Side-chain swaps in a minibinder against a PIN domain-containing protein

The target is a PIN domain-containing protein from Actinomycetes.

Target sequence: MNVLLDTHTFVWLVSTPSKLDADALKVLSRSDTNLWVTAGSAWEIGVKTRLGRLDGDALLSTWSEVVADMSASELAIDSQDAILAARLPWEHRDPFDRVVVAQALRRNLTIATRDARILHAALTPTMKV

Starting binder sequence: NLKEEYEEAYEDFADYAFGLGLTLATKPGIEVDDDPDDDPEEILEKYEKVISENEFSSENEKIIKDFFEKMKEYYEKMKEILKKQ

Predicted starting complex, target first:
Amino acid sequence: MNVLLDTHTFVWLVSTPSKLDADALKVLSRSDTNLWVTAGSAWEIGVKTRLGRLDGDALLSTWSEVVADMSASELAIDSQDAILAARLPWEHRDPFDRVVVAQALRRNLTIATRDARILHAALTPTMKV
Amino acid sequence: NLKEEYEEAYEDFADYAFGLGLTLATKPGIEVDDDPDDDPEEILEKYEKVISENEFSSENEKIIKDFFEKMKEYYEKMKEILKKQ
């Protein structure tokens, strides 16, 4: 199973995995589950840290080690991701969420999320966490 | 418009709630049973209870209070927007 983590799921998974649904955590922890993390999440955490809405500096400084420790793969944002994100037939305007959805669509990934807007959009396969 | 104003206030509220949850998680054994579908008042009550039932370092205590006061600020903004409807 190929799973793209949204930003909140990634942060809970690396900090406090008990925050996530127990059945979802079992699936995410399987050796045959391939985890993906987007550069969009680093960007979102960086912006929100600069705005004083979370304290993400330590996570950003250790990003590569954290992603490697999870055995997760990183996604860069390419122009095709950005173009699709801008053009999604979706009223939700959050650019970070739109990039996550676009990247999942282009790579046939399932999004692990508890965000109701992503879960109910029916744009991608999703896994509630 | 009023729908957009409410959504922006809610996003700000949710950002501070997420940041507060991360700060509280630095103390082992603390869990906040928050649900993304909870109304903002229920979320505030859950966090207030966790904060009142636990002791934190003086540095973390300041951060926790600041984040919680911001959550309350945006909750009041949401209530004001609803009154305009």

All structures and outcomes here come from computer prediction rather than measurement, and real binding may differ.

Design 1. The first swap is L22Y, in helix 1 of the binder, where the leucine rests against target V11 and W12. The variant's engagement with the target likely intensifies, so L22Y is kept and this design becomes the parent, the best so far and the base for further swaps. The tyrosine lies against target V11, S15 and L54. Elsewhere, binder F67 gains contact with target L54, and binder E11 is no longer close to the like charge of target D94. The larger ring probably covers this mostly nonpolar patch more fully than leucine does.

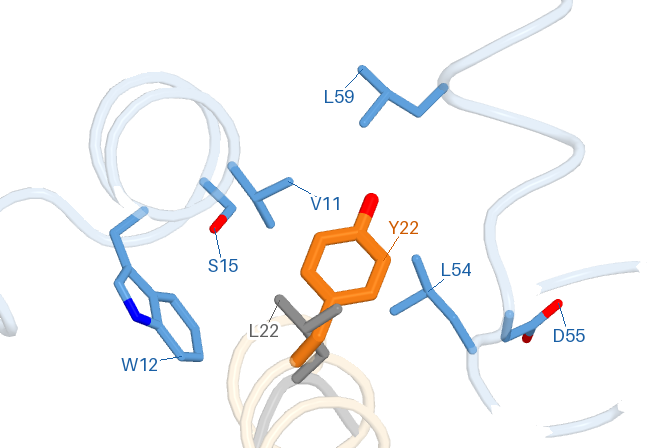
L22Y beside target V11, W12, S15 and L54, with the old side chain in gray, the new one in orange and target residues in blue. Each close-up shows one of several predicted models, with close polar atoms joined by dashes; only those that persist from model to model count as bonds in the text.

Design 2. A17S replaces a helix 1 alanine that has no consistent contact with the target. The predicted affinity conferred by A17S roughly equals that of the parent, which stays as it is. The serine makes no lasting contact either, so its added hydroxyl apparently has nothing to offer the interface.

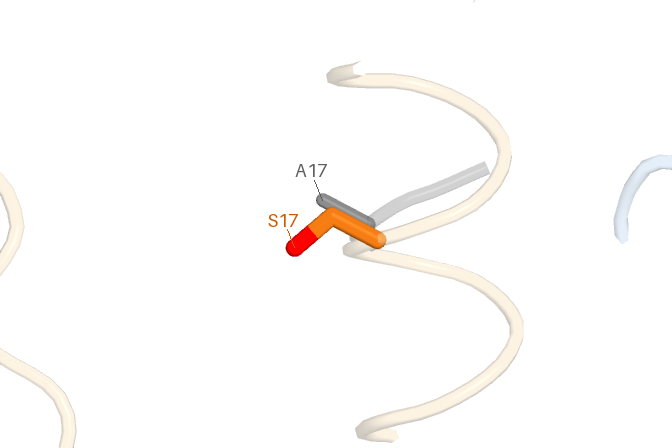
A17S, with no target residue near enough to be drawn.

Design 3. Y16R/P36W changes two binder residues that each lean on a target arginine: Y16 in helix 1 on R53, and P36 in a loop on R114. With Y16R/P36W in place, the target is predicted to be engaged less well than by the parent, and both swaps are dropped. The binder cannot be placed reliably, so no new contacts can be described. An arginine may be repelled by target R53, and a tryptophan may not fit where the compact proline does, but the two effects cannot be separated.

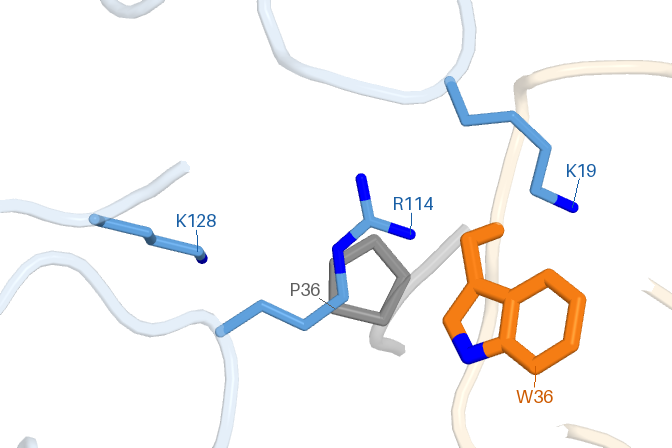
P36W laid onto the parent's pose, with target K19, R114 and K128.

Design 4. D15G/Y22E alters two positions in helix 1. Binder D15 lies against target K48 and R53 and forms salt bridges with them, while binder Y22 covers target V11, S15 and L54. The pair is expected to weaken affinity greatly and is discarded. Again no dependable pose emerges. Glycine removes the charge pairing and tends to destabilize helices, and glutamate brings a charge to a largely nonpolar surface. Either could account for the loss.

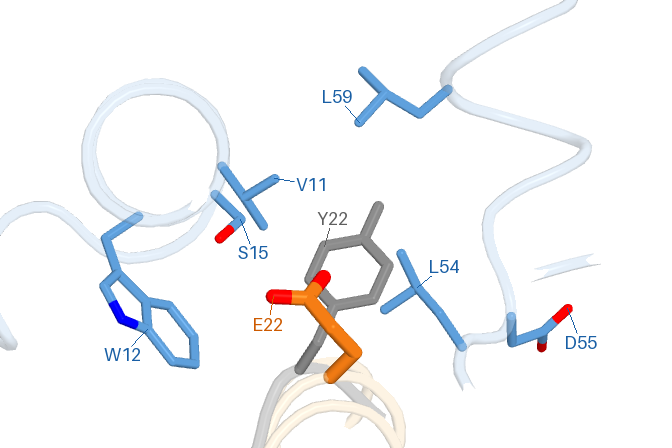
Y22E laid onto the parent's pose, with target V11, W12, S15 and L54.

Design 5. In E11M/Y22F, the outgoing helix 1 residues are E11, which forms a salt bridge with target R117, and Y22, on target V11, S15 and L54. This variant is predicted to bind less tightly than the parent and is set aside. The phenylalanine keeps the tyrosine's contacts and also reaches target D55, whereas the methionine only grazes target D94 and R117. The missing salt bridge is the likelier cause, although the loss of the tyrosine hydroxyl may contribute.

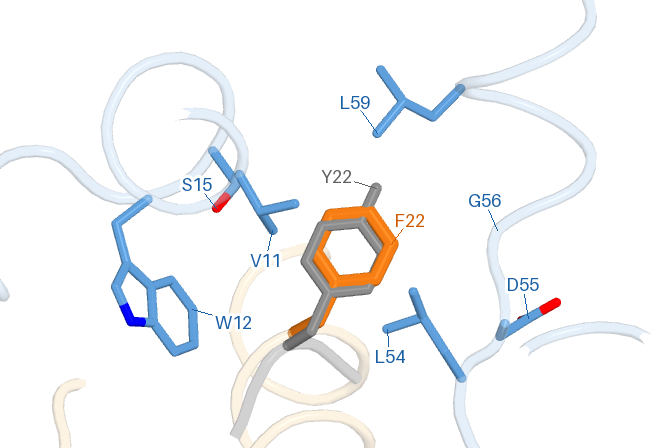
Y22F among target V11, W12, S15, L54 and D55.

Design 6. F67Y adds a hydroxyl to a ring in the binder's helix 3 that sits against target R53 and L54. Engagement with the target likely strengthens, and F67Y joins L22Y in the parent. The tyrosine stays against R53 and now hydrogen-bonds to the backbone of target L54 and D55. Loops often leave backbone polar groups free for a partner, and the hydroxyl appears well placed to use them without sacrificing the ring's contact with the arginine.

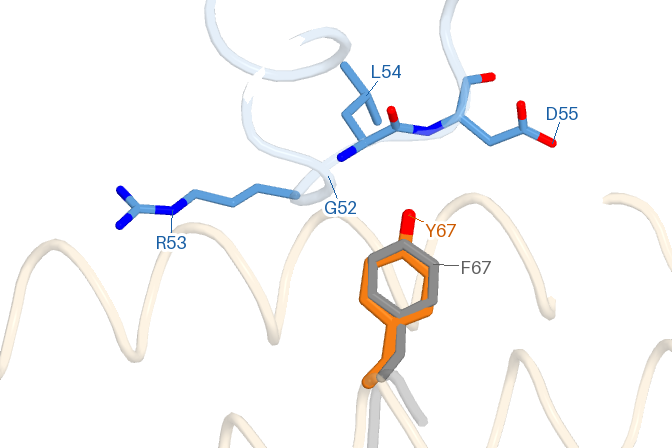
F67Y next to target G52, R53, L54 and D55.

Design 7. E4D/G19D places two aspartates in helix 1. Binder E4 lies along target R93 and forms a salt bridge with it, and binder G19 just brushes target R53 and L54. The computed affinity of E4D/G19D trails that of the parent, so neither swap is kept. The shorter D4 loses hold of R93. D19 presses against target K48, R53 and L54 and forms salt bridges with K48 and R53, but the binder shifts. Its E7 now touches target A116 and hydrogen-bonds to H120, while its E11 loses the bridge to target R117 and approaches the like charge of D115. Binder D12 loses its bridge to R53, and binder D15 no longer lies against K48. The new charge pairs seem not to repay the loss of established ones.

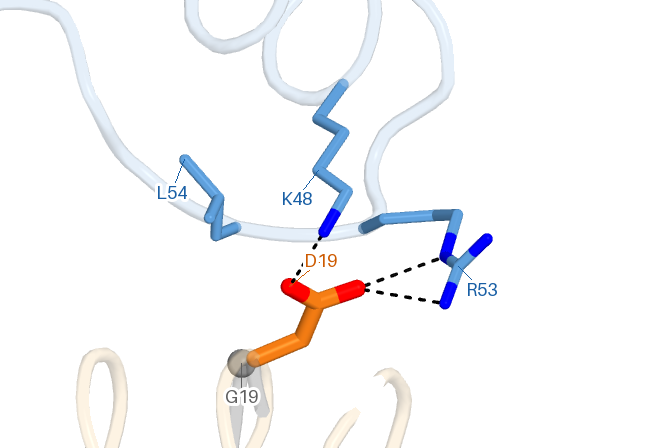
G19D facing target K48, R53 and L54.

Design 8. D66K/Y67F changes neighbors in helix 3. Binder D66 has no regular target contact, and Y67 rests on target R53 while hydrogen-bonding to the backbone of L54 and D55. With these swaps in place, modelled engagement is poorer than the parent's, and the parent stands. The lysine only skims target G52. The phenylalanine touches R53 and L54 but cannot make the hydrogen bonds, and binder A25 loses contact with target T16. Design 6 points to the missing hydroxyl as the reason, though the lysine may play a part.

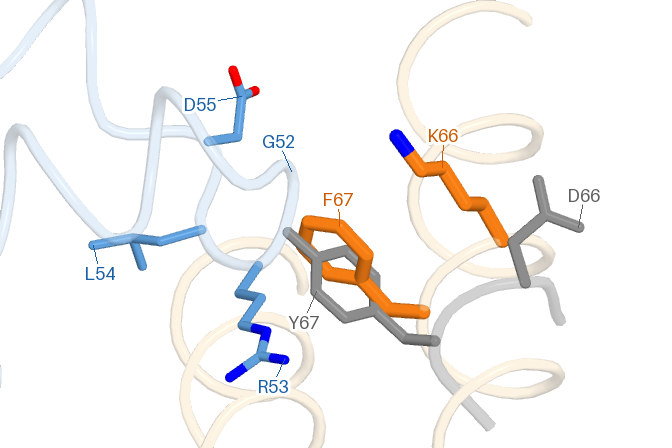
D66K/Y67F alongside target G52, R53, L54 and D55.

Design 9. D15E lengthens by one methylene the helix 1 side chain that nestles against target K48 and R53 and pairs with their charges. The swap is predicted to weaken affinity sharply and is rejected. The model finds no trustworthy placement for the binder. Since the charge is unchanged and nothing else is swapped, the site probably depends on aspartate's short reach and exact geometry.

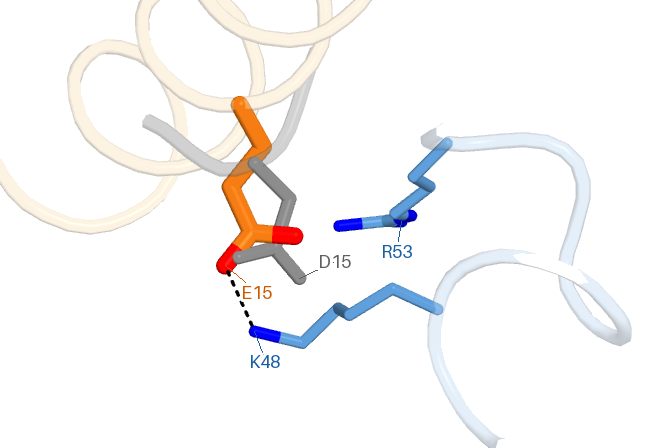
D15E with target K48 and R53.

Design 10. Y22N/Y67R replaces both introduced tyrosines. In the current parent, Y22 in helix 1 contacts target V11, W12, S15 and L54, and Y67 in helix 3 touches target R53 and bonds to the backbone of L54 and D55. The variant is expected to bind less tightly than the parent and goes no further. R67 is well connected: it lies against target R53 and L54, hydrogen-bonds to the backbone of G52 and L54, and forms a salt bridge with D55. Binder T23 also gains a hydrogen bond to D55. N22, however, makes only glancing contact with target V11, W12 and T16. The added polar contacts plausibly fail to make up for uncovering the nonpolar patch.

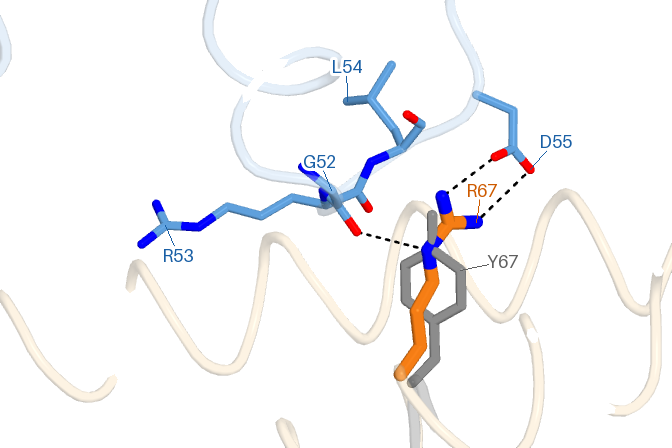
Y67R near target G52, R53, L54 and D55.

Design 11. E11D/G21S makes two small changes in helix 1. Binder E11 forms a salt bridge with target R117 but, in this parent, also sits near the like-charged target D94. Binder G21 scarcely reaches target W12. Engagement likely intensifies a great deal, and both swaps pass into the parent. D11 keeps the bridge to R117 without the close approach to D94, and S21 rests against W12 and hydrogen-bonds to target K19. Binder K27 gains a salt bridge with target D55, and binder E31 touches target T16 and hydrogen-bonds to S18, although Y22 loses contact with target S15. Less repulsion and a better-filled space beside W12 could both help, and neither swap can be credited alone.

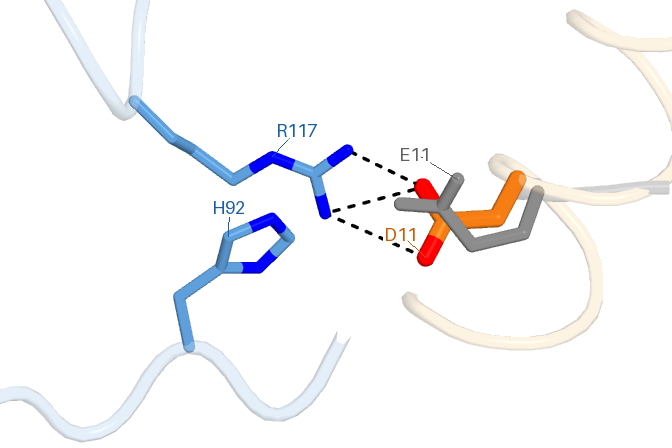
E11D beside target H92 and R117.

Design 12. Y16Q exchanges the helix 1 ring that lies on target R53 for a flexible amide. The affinity it confers is predicted to fall below the parent's, so it is not adopted. The glutamine hardly meets R53. Binder A25 gains contact with target W12 and binder Y74 hydrogen-bonds to R53, but the recently gained links from binder S21, K27 and E31 to target K19, D55 and T16, respectively, disappear. A flat aromatic face probably supports the arginine better and may help keep the rest of the binder seated.

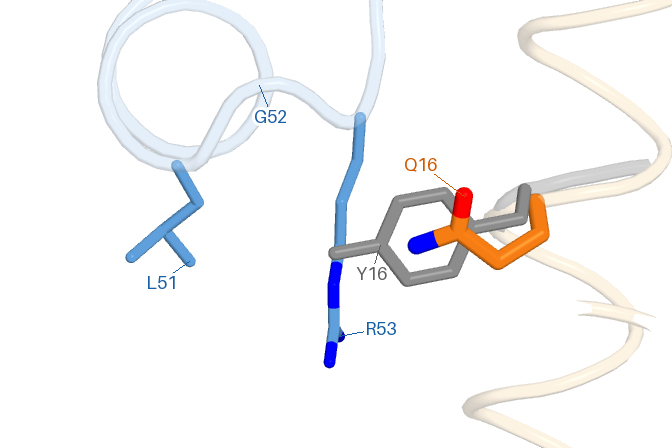
Y16Q with target L51, G52 and R53.

Design 13. D38L changes a binder loop residue that makes no sustained contact with the target. With D38L in place, the target is predicted to be engaged less well than by the parent, and the aspartate stays. The leucine has no stable target contact either, so the contacts do not explain this result.

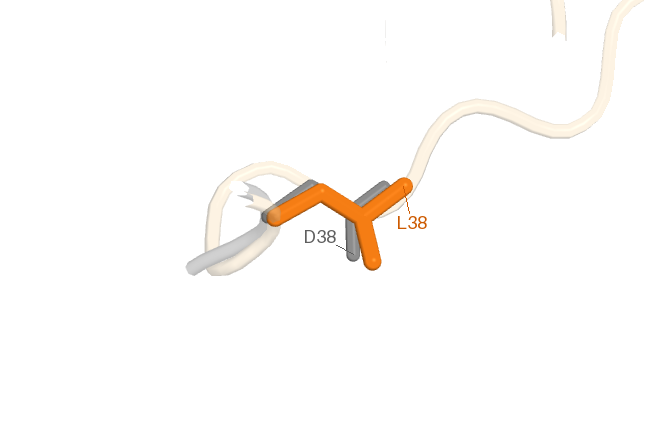
D38L, with no target residue within drawing distance.

Design 14. D11W/Y16N replaces, in helix 1, the aspartate paired with target R117 and the ring resting on target R53. The combination is computed to weaken affinity severely and is abandoned. The binder's position becomes too uncertain for contacts to be read. Tryptophan brings bulk and no charge to a site lined with charged residues, and asparagine offers R53 no aromatic face. Designs 5 and 12 suggest that both changes could be costly.

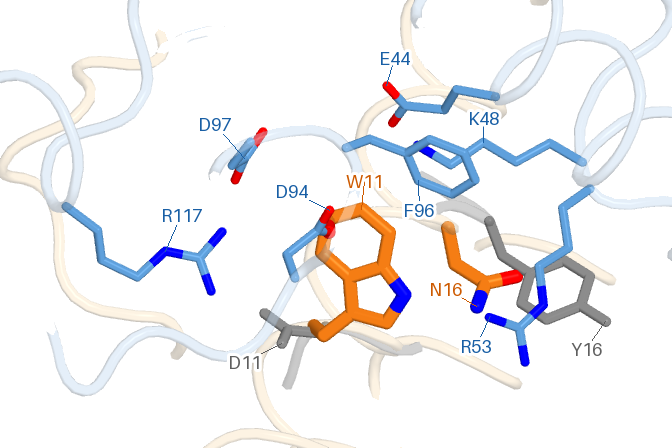
D11W/Y16N with target residues including K48, R53, D94 and R117.

Design 15. Y16F/P28V involves binder Y16, in contact with target R53, and P28, which lies late in helix 1 with no persistent target contact. The variant is predicted to bind more tightly than the parent and takes its place. F16 still lies on R53, so the hydroxyl appears dispensable here, and V28 stays clear of the target. The contacts show no clear source for the gain, which could come from either swap.

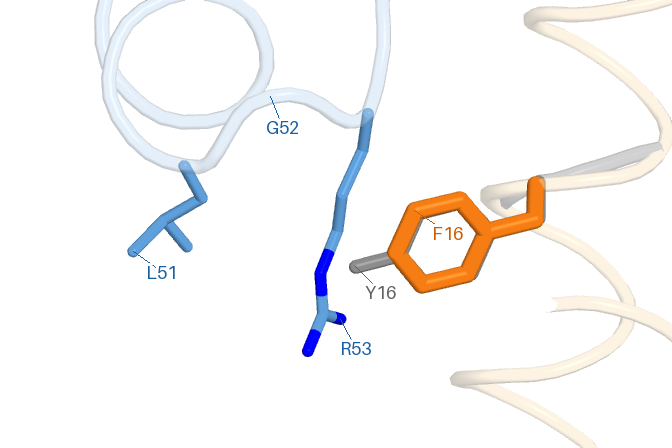
Y16F next to target L51, G52 and R53.

Design 16. E61L replaces a helix 3 glutamate with no consistent target contact. Engagement likely remains about steady, and the swap is not carried forward. The leucine also stays off the interface, which probably explains why removing the charge matters so little.

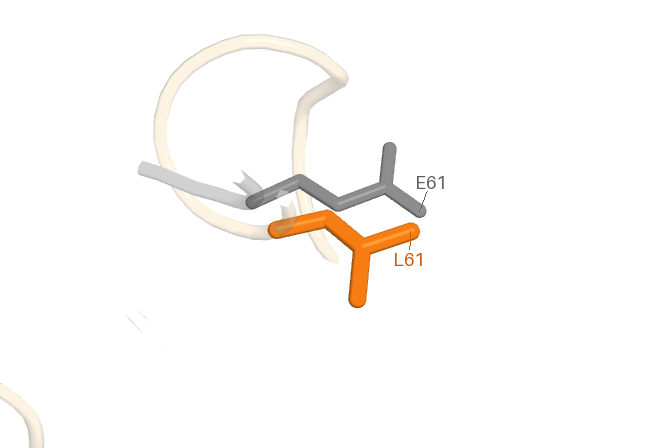
E61L, with no target residue close enough to be shown.

The best design overall is design 15, which carries E11D/Y16F/G21S/L22Y/P28V/F67Y. It is predicted to bind far better than the starting binder, and its interface is modelled with confidence.

Final binder sequence: NLKEEYEEAYDDFADFAFGLSYTLATKVGIEVDDDPDDDPEEILEKYEKVISENEFSSENEKIIKDYFEKMKEYYEKMKEILKKQ

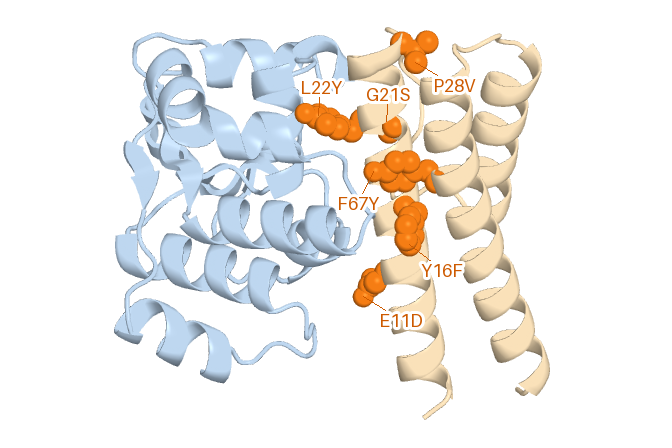
The final complex, with the target in pale blue, the binder in pale orange and the side chains that differ from the start as orange spheres.

The predictions favor a binder whose helix 1 presents acidic side chains to the target's basic residues: E4 to R93, D11 to R117, D12 to R53, and D15 to K48 and R53. Length matters as well as charge, most clearly at position 15, where aspartate is strongly preferred to glutamate. Aromatic rings are favored at binder positions 16 and 67, against target R53, with tyrosine at 67 to hydrogen-bond to the backbone of target L54 and D55. Binder F18 and Y22 cover the nonpolar patch of target V11, W12 and L54, and the small S21 fits beside W12 while bonding to target K19. Around this core, binder A25 and E31 meet target T16, K27 pairs with target D55, V32 and D34 hold target K19, and P36 rests on target R114.

The predictions argue against changing D15 or replacing the ring at 16 with a polar side chain. Less firmly, because the swaps came in pairs, they disfavor removing the acid at 11, putting a nonaromatic polar residue at 22, and shortening E4 or adding an acid at 19. They also favor keeping D38, even though it has no steady contact with the target.